# Fitting a nanobody to the helices and loops of a lipoprotein

How does a binder hold a surface where charged side chains sit beside aromatic rings? Burying a charge costs it its water, while covering a ring pays only if the shapes match. That was the problem posed by our target, a lipoprotein or possibly one domain of it.

The target sequence: MKALAALSLTLLLTACMSNDVQKAENTLKLFHCTGIESSQMQHNSVTQYYEHSLYSSKSKAESYIEQYKNGEESFEIPLSEVVTQQYELYKSACQNLGGIPAKEPS

The starting nanobody: EVQLVESGGGVVQPGGSLRLSCAASGFTIRRLILYWYRQAAGIERELIASINVLRRAWYVDSVKGRFTISRDNSENTMYLQMNSLRAEDTGLYYCTAERLLPRGPRLTSIFYWGQGTLVTVSS

Structure prediction before any mutation:
């Protein structure tokens, strides 16, 4: 009886605790950009800026999710909104490099 | 006070190596994204390397395979190992740290900058 009750409570707590983090992690799955021919791409200051923007936006999203989950960082806005702001930068950089961003995160 | 201090610059021959250090005081680098920039005479400052809190690195193409960025959070210091140096690597090298400000409807960042350390690769 205690084992069944503990399992049921754990399932309920898991569902309640993970909503904002789950939304943020689902959005992070959209940080991929396809169709860039990097070996053939012209390397200049503009392409370097956008290549770094892909890295930076994804890097910040990953870092903020990890720090939030560890209790090391909090934000005045929802974590999912923090990650969405980074995704808009990622998507813009992907498009400026001639790539195909993932379908929208909503 | 809050400060980033670069060291390790100097004069080196082509093909040589240097290791730059960037020591932080007044704050911890543990949760920050860290960068190296360089600026040659008459040219805008160029981002050359980044490293995040998970130690994932990015490099501009001109330095890939030759430069390695690293961080030591316990020493509150970041490094840039520069190998196979070329004349075009000559310039003033800056370290930076980026802190996200978590207030307001849009996230903004503060960047802390060092004073720079000069690297001269003799031609």
């Amino acid at each position: 009886m205690k084992a069944l009750a503990a399992l049921s409570l754990t399932l309920l707590l898991t569902a309640c605790m993970s909503n904002d983090v789950q939304k943020a992690e689902n959005t992070l799955k959209l940080f991929h950009c396809t169709g860039i021919e990097s070996s053939q791409m012209q390397h200049n200051s503009v392409t370097q800026y956008y290549e770094h923007s892909l890295y930076s936006s994804k890097s910040k999203a990953e870092s903020y999710i990890e720090q939030y989950k560890n209790g090391e960082e909090s934000f005045e806005i929802p974590l999912s909104e923090v990650v969405t702001q980074q995704y808009e930068l990622y998507k813009s950089a992907c498009q400026n490099l001639g790539g195909i961003p993932a379908k929208e995160p909503s | 006070e809050v400060q980033l201090v670069e060291s390790g610059g100097g004069v080196v021959q082509p093909g040589g190596s240097l290791r730059l250090s960037c020591a932080a005081s007044g704050f911890t680098i543990r949760r920050l994204i860290l960068y190296w920039y360089r600026q040659a005479a008459g040219i805008e400052r160029e981002l050359i390397a980044s490293i995040n809190v998970l130690r994932r690195a990015w490099y501009v193409d001109s330095v890939k395979g030759r430069f390695t960025i690293s961080r030591d959070n316990s020493e509150n210091t970041m490094y840039l190992q520069m190998n196979s140096l070329r004349a075009e690597d000559t310039g003033l090298y800056y370290c930076t740290a980026e802190r996200l400000l978590p207030r307001g409807p849009r996230l903004t960042s503060i960047f802390y900058w060092g004073q720079g350390t000069l690297v001269t690769v003799s031609s």

No binding experiment stood behind this series, and its structures and outcomes were all predictions. Residues were numbered sequentially along each chain, without an antibody scheme. Each round made replacements in the best design so far, the template, and was compared with it.

## The aromatic contacts and their charged neighbours

Round 1 was R30K/L100K. The binder's Arg30, in CDR1, had formed a salt bridge with target Glu72, and Leu100, in CDR3, had rested against target Tyr64 and Phe75. With the lysines swapped in, the binder ended up far weaker in the prediction. No reliable pose emerged. A charge on an aromatic patch was a plausible cause, but Lys30 could have contributed.

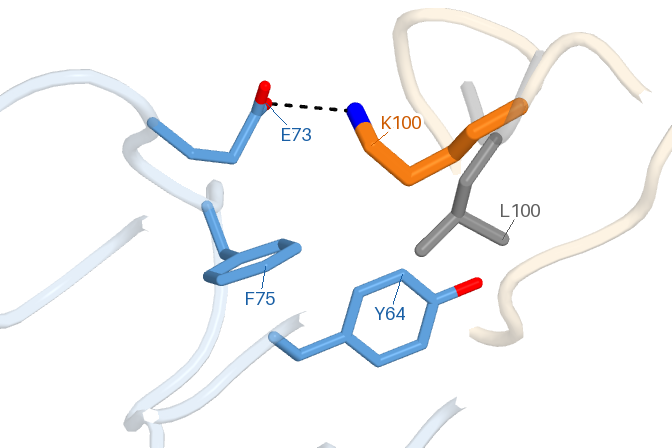
L100K near target Tyr64, Glu73 and Phe75, with the old side chain gray, the new one orange and target residues blue. Here and below, any dashes link polar atoms that lie close in one sampled model; the description keeps to bonds found in a majority of the models.

Round 2 tried I33V/R56L/S109D. Ile33 had leaned on target Lys60, which Ser109 only grazed. Arg56, in CDR2, had paired with target Glu62 and made a backbone hydrogen bond to Tyr55. Honestly, the modelled mutant looked like a step backward. Its placement was uncertain, so the loss of the arginine's charge was only a suspect.

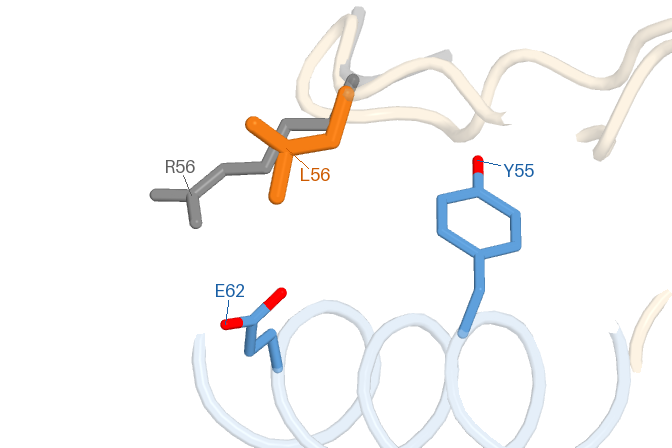
R56L beside target Tyr55 and Glu62.

Round 3 combined Y35L/W58K/L100G. Tyr35 had brushed target His52 and Ser56, Trp58 had covered His52 and Tyr55, and Leu100 had covered Tyr64 and Phe75. In summary, predicted binding went sharply downward. There was no dependable pose to inspect, though stripping nonpolar surface from two aromatic patches at once probably mattered.

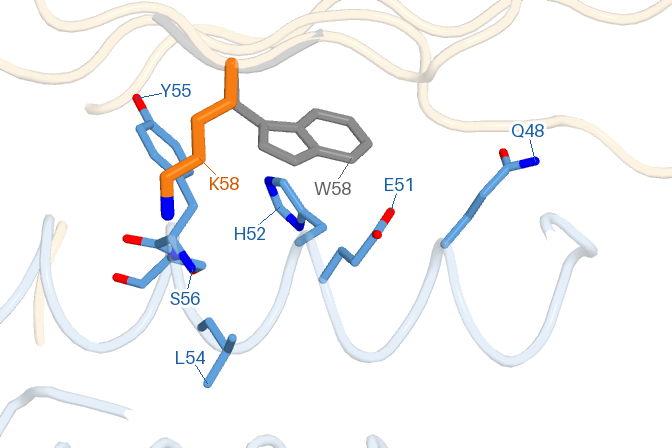
W58K laid onto the template's pose, near target His52 and Tyr55.

Round 4 brought R56K/P102S, replacing the partner of target Glu62 and a CDR3 proline that lay against target Phe75. The binder bearing them was predicted to engage the target about as tightly as the template. Lys56 kept the salt bridge, suggesting that either positive side chain could serve. Ser102 stayed on Phe75 and hydrogen-bonded to target Glu73 and the Ser74 backbone, while the binder's Arg31 lost its bridge to Glu73.

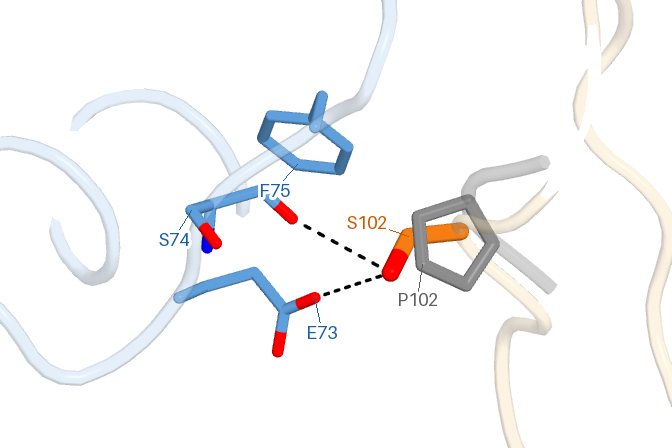
P102S with target Glu73, Ser74 and Phe75.

Round 5 made L100I alone, at the leucine touching target Tyr64 and Phe75. It yielded a binder expected to grip about as firmly as the template. Isoleucine kept Tyr64 and gave up Phe75, so reaching both rings from here seemed unnecessary. The starting design remained the template.

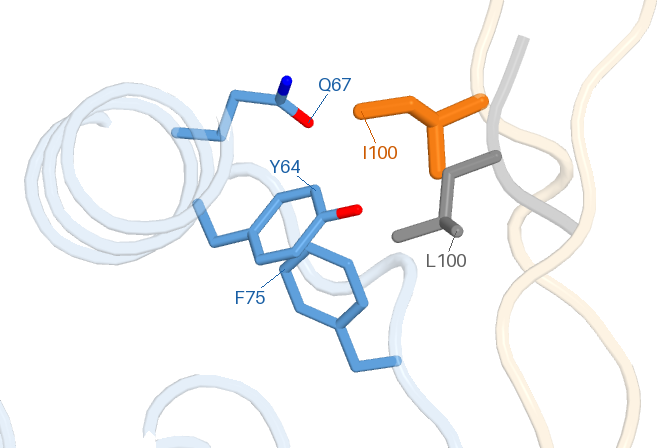
L100I with target Tyr64, Gln67 and Phe75.

## CDR2 on the helix, CDR3 along the loop

Round 6 paired N52S/P102A. Asn52 had touched and hydrogen-bonded to target Ser59, with its backbone bonded to Tyr55, and Pro102 had met target Phe75. With both installed, the binder was predicted to be far superior, and it became the template. Ser52 kept only the backbone bond. Ala102 contacted target Tyr64 and Phe75 and formed a backbone-to-backbone hydrogen bond with Glu76. In CDR1, Arg31 took over the bridge to target Glu72 from Arg30.

Unlike proline, alanine has a backbone NH to donate, and serine may have fitted more easily against the helix. Neither replacement was tested alone.

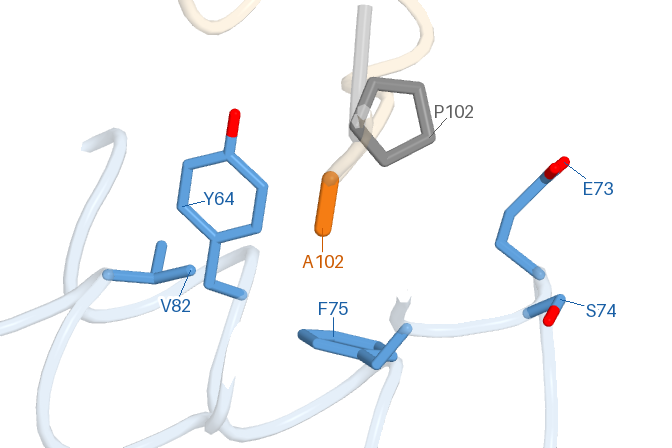
P102A among target Tyr64, Ser74, Phe75 and Val82.

Round 7 tried R56L/R103Y/L107Y. Arg56 had bridged to target Glu62, Arg103 had lain against Glu76, and Leu107 against Tyr64 and Val82. After these swaps, the modelled binder ended up much weaker. Leu56 still touched target Tyr55 and Lys58 but could form no salt bridge, and the binder's Glu98 lost its bridge to Lys60. Tyr103 moved to target Ser74, and Tyr107 traded Val82 for Gln86. Removing two positive charges near an acidic surface may have been the cost.

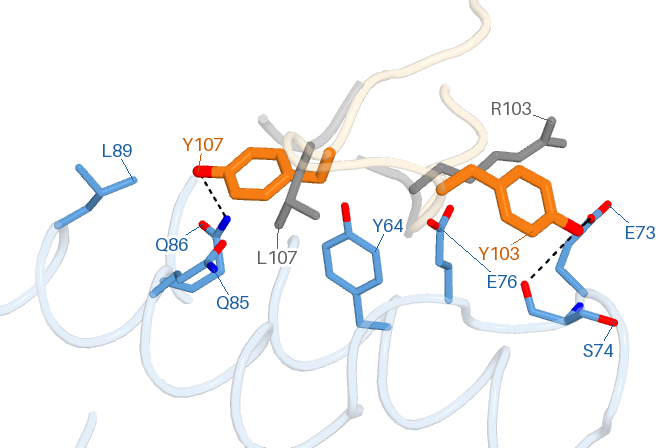
L107Y and R103Y with target Tyr64, Ser74, Glu76 and Gln86.

Round 8 was S52M/L54I/T108S. Ser52 had bonded through its backbone to target Tyr55, Leu54 had rested on Glu62, and Thr108 had skimmed Tyr64. Frankly, the prediction looked like a long step backward. Met52 pressed against target Tyr55, Ser56 and Ser59 without the backbone bond, Ile54 hardly reached the helix, and Ser108 had no steady partner. The longer methionine may have propped CDR2 away from its seat.

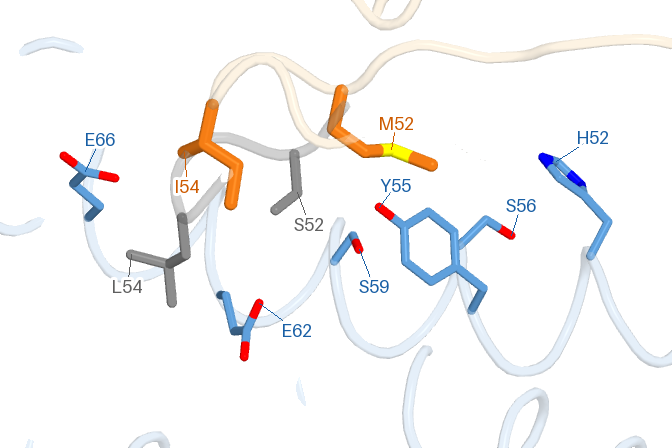
S52M and L54I with target Tyr55, Ser59, Glu62 and Glu66.

## The glutamates and serines facing CDR2

Round 9 made L54R, at the leucine lying against target Glu62. In short, computed binding went upward, and this variant became the template. Arg54 kept that contact and added salt bridges to target Glu25 and Glu66. Matching the acidic cluster apparently outweighed both the nearby positive charge of target Lys69 and the loss of the binder's Glu98 bridge to Lys60.

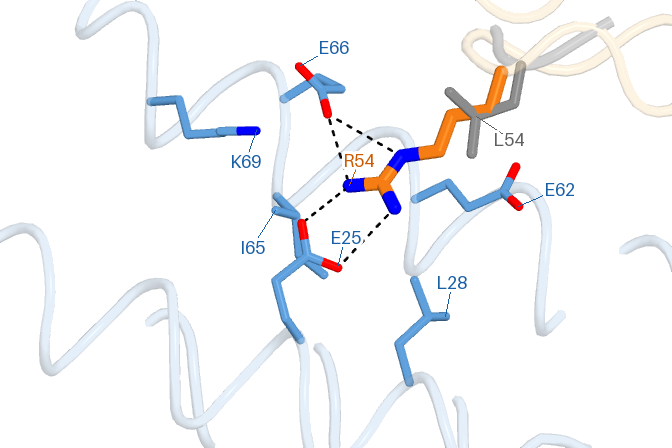
L54R among target Glu25, Glu62, Glu66 and Lys69.

Round 10 moved next door with V53R, where valine had nestled against target Glu62, Ser63 and Glu66. The binder bearing it was expected to engage far less tightly than the template, and it could not be placed with confidence. Despite the neighbouring acids, this position probably faced the helix too closely to house an arginine.

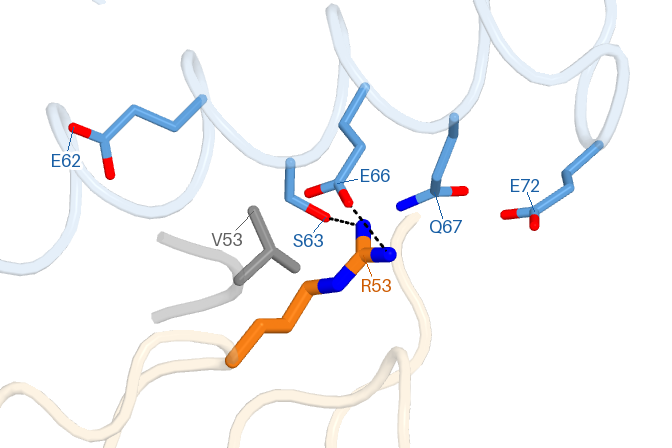
V53R with target Glu62, Ser63 and Glu66.

Round 11 joined I33T/S50L. Ile33 had spanned target Ser59, Lys60 and Ser63, while Ser50 had touched and hydrogen-bonded to Tyr55. The pair yielded a far looser predicted grip. Thr33 made only glancing contact, and Leu50 touched Tyr55 without bonding to it. The backbones of binder Ile51 and Ser52 also lost their bonds to that tyrosine, suggesting that a small polar network had been disturbed along with the packing.

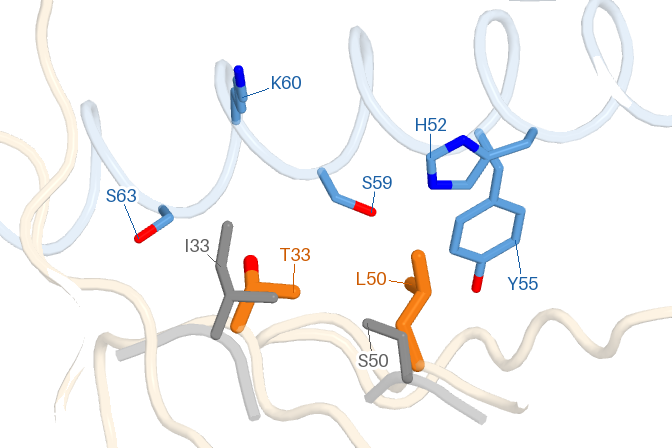
I33T and S50L with target Tyr55, Ser59, Lys60 and Ser63.

## CDR3 and the rim of the site

Round 12 tested L107Q, at the leucine against target Tyr64 and Val82. With glutamine installed, the modelled binder came out roughly equivalent, and the template stayed. Gln107 hydrogen-bonded to target Gln85 and Gln86, apparently a fair exchange for the nonpolar contacts.

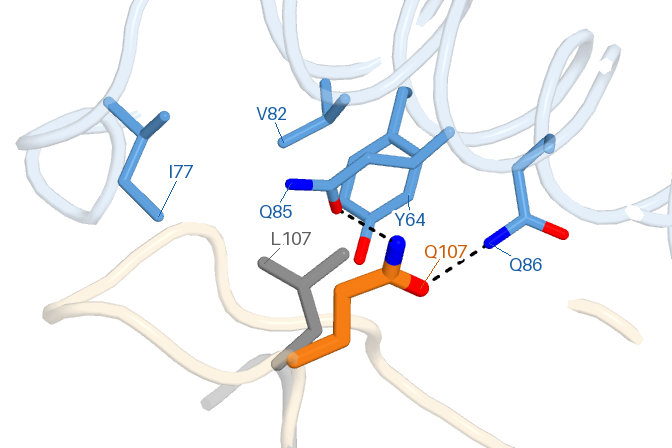
L107Q with target Tyr64, Val82, Gln85 and Gln86.

Round 13 combined S50G/R99N/L100Y. Ser50 had bonded to target Tyr55, and Arg99 had paired with Glu73. Leu100 by then sat among target Lys60, Ser63 and Tyr64, its backbone bonded to Gln67. Swapping these in left a much weaker predicted binder. The pose shifted, Gly50 and Asn99 had no lasting contacts, and Tyr100 kept only Tyr64. Either the lost polar bonds or the bulkier ring could have been responsible.

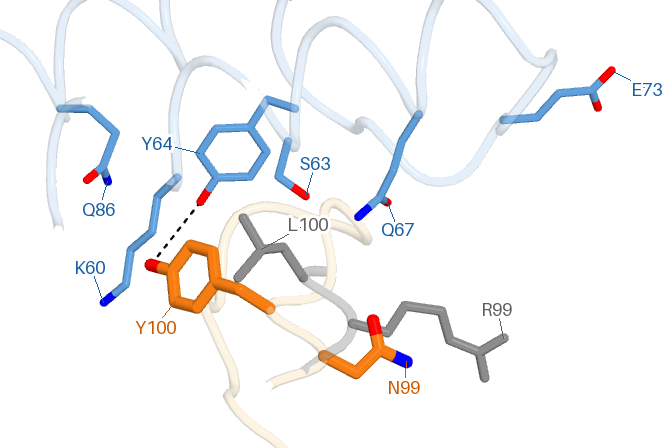
L100Y and R99N with target Lys60, Tyr64, Gln67 and Glu73.

Round 14 was I51L/G104K. Ile51 had met target Tyr55 through its backbone, and Gly104 had scarcely reached Glu76 and Ile77. Honestly, the computed result looked like a wash, and neither replacement was kept. Leu51 preserved the backbone bond. Lys104 gained packing and a backbone bond with target Glu76, perhaps offset by Ser50 losing its hydrogen bond to Tyr55.

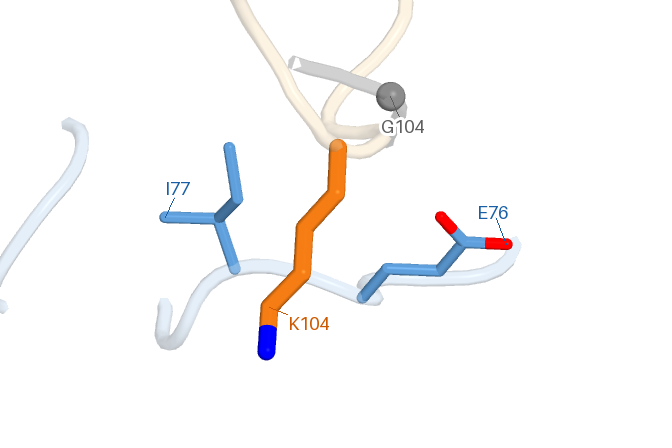
G104K beside target Glu76 and Ile77.

## The three CDRs across the central helix

Round 15 tried R31S/V53A/P105G. Arg31 had stretched over target Glu66, Gln67 and Asn70 to pair with Glu72. Val53 had sat against target Glu62, Ser63 and Glu66, and Pro105 had no steady partner. The predicted direction was upward, and all three were carried into the template. Ser31 kept a backbone bond to target Ser63 and hydrogen-bonded to Asn70 and Glu72, while Ala53 and Gly105 touched the target only lightly. Smaller residues may have eased the fit, but the contacts did not clearly explain the gain.

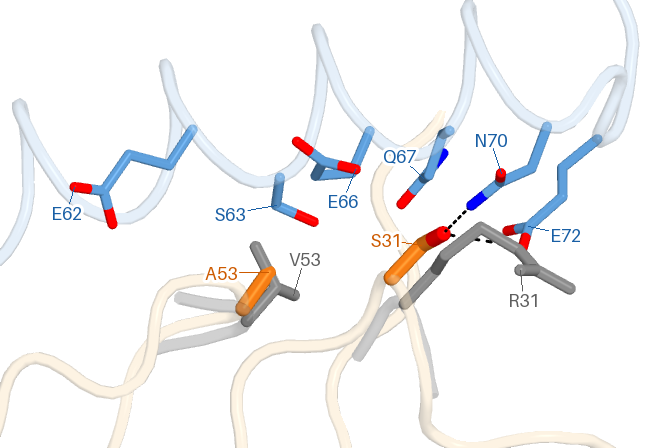
R31S and V53A with target Ser63, Glu66, Asn70 and Glu72.

Round 16 brought S50T/R54Y/R56W. Ser50 had contacted target Tyr55, Arg54 had bridged to Glu25 and Glu66, and Arg56 to Glu62. The binder bearing these was modelled as engaging less tightly than the template. Thr50 still touched Tyr55 but lost a backbone bond to it. Tyr54 lay against target Leu28, Glu62 and Glu66 and hydrogen-bonded to the last, while Trp56 kept only its backbone bond to Tyr55. The rings seemingly failed to repay the missing salt bridges.

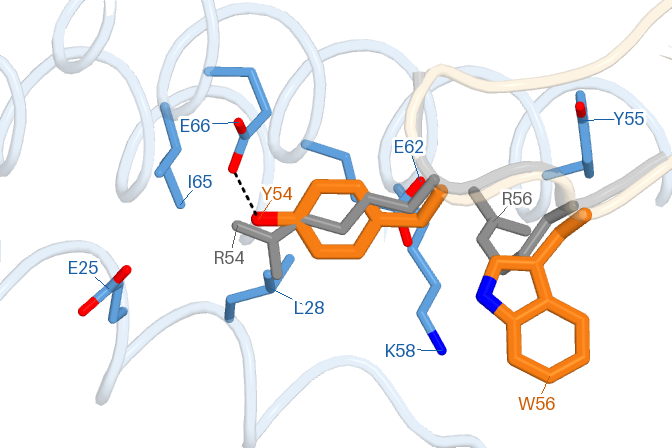
R54Y and R56W with target Glu25, Leu28, Tyr55, Glu62 and Glu66.

Round 17 paired S52H/L100F. Ser52 had touched target Ser59 and bonded to Tyr55 and Glu62, and Leu100 had sat among Lys60, Ser63 and Tyr64. This yielded a binder predicted to grip far less firmly. Both rings kept much of the old contact, yet His52 lost the backbone bond to target Tyr55, and Phe100 the one to Gln67. Extra bulk at either position may have displaced the backbone.

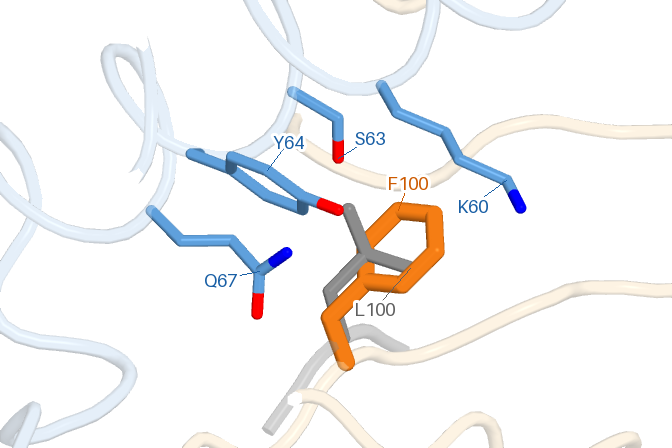
L100F with target Lys60, Ser63, Tyr64 and Gln67.

## The interface as a whole

The highest-ranked variant came from round 15. It carried R31S/N52S/V53A/L54R/P102A/P105G, had a confidently modelled interface, and was predicted to bind far better than the start.

Its sequence: EVQLVESGGGVVQPGGSLRLSCAASGFTIRSLILYWYRQAAGIERELIASISARRRAWYVDSVKGRFTISRDNSENTMYLQMNSLRAEDTGLYYCTAERLLARGGRLTSIFYWGQGTLVTVSS

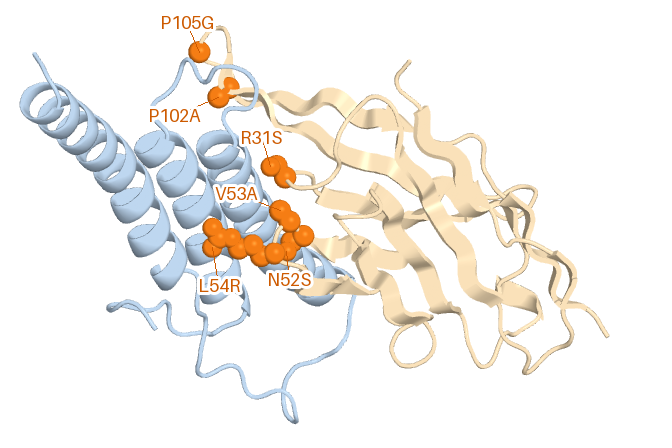
The whole final complex, with the target pale blue, the binder pale orange and side chains that differ from the start as orange spheres.

So what did this target want? The predictions favored positive side chains at binder positions 54 and 56, within reach of target Glu25, Glu62 and Glu66. Arg54 had the cleanest evidence, having been tested alone. Close against the helix they favored small residues: serines at 50 and 52, where the CDR2 backbone bonded to target Tyr55, alanine at 53 and serine at 31. Those preferences rested mostly on combined replacements.

The favored designs also kept nonpolar cover, with binder Ile33 on the helix, Trp58 over target His52 and Tyr55, and a medium aliphatic side chain at 100 against Tyr64. Binder Ala102 touched target Phe75 while its backbone paired with Glu76. Positions 104 and 107 were more forgiving, accepting lysine and glutamine respectively.

The predictions argued against arginine at 53 and, less directly, against bulk at 50 or 52, loss of positive charge at 54 or 56, and a charge, a glycine or a ring at 100. They favored long charged side chains where there was room to reach a partner, and small ones where the backbone needed to come close.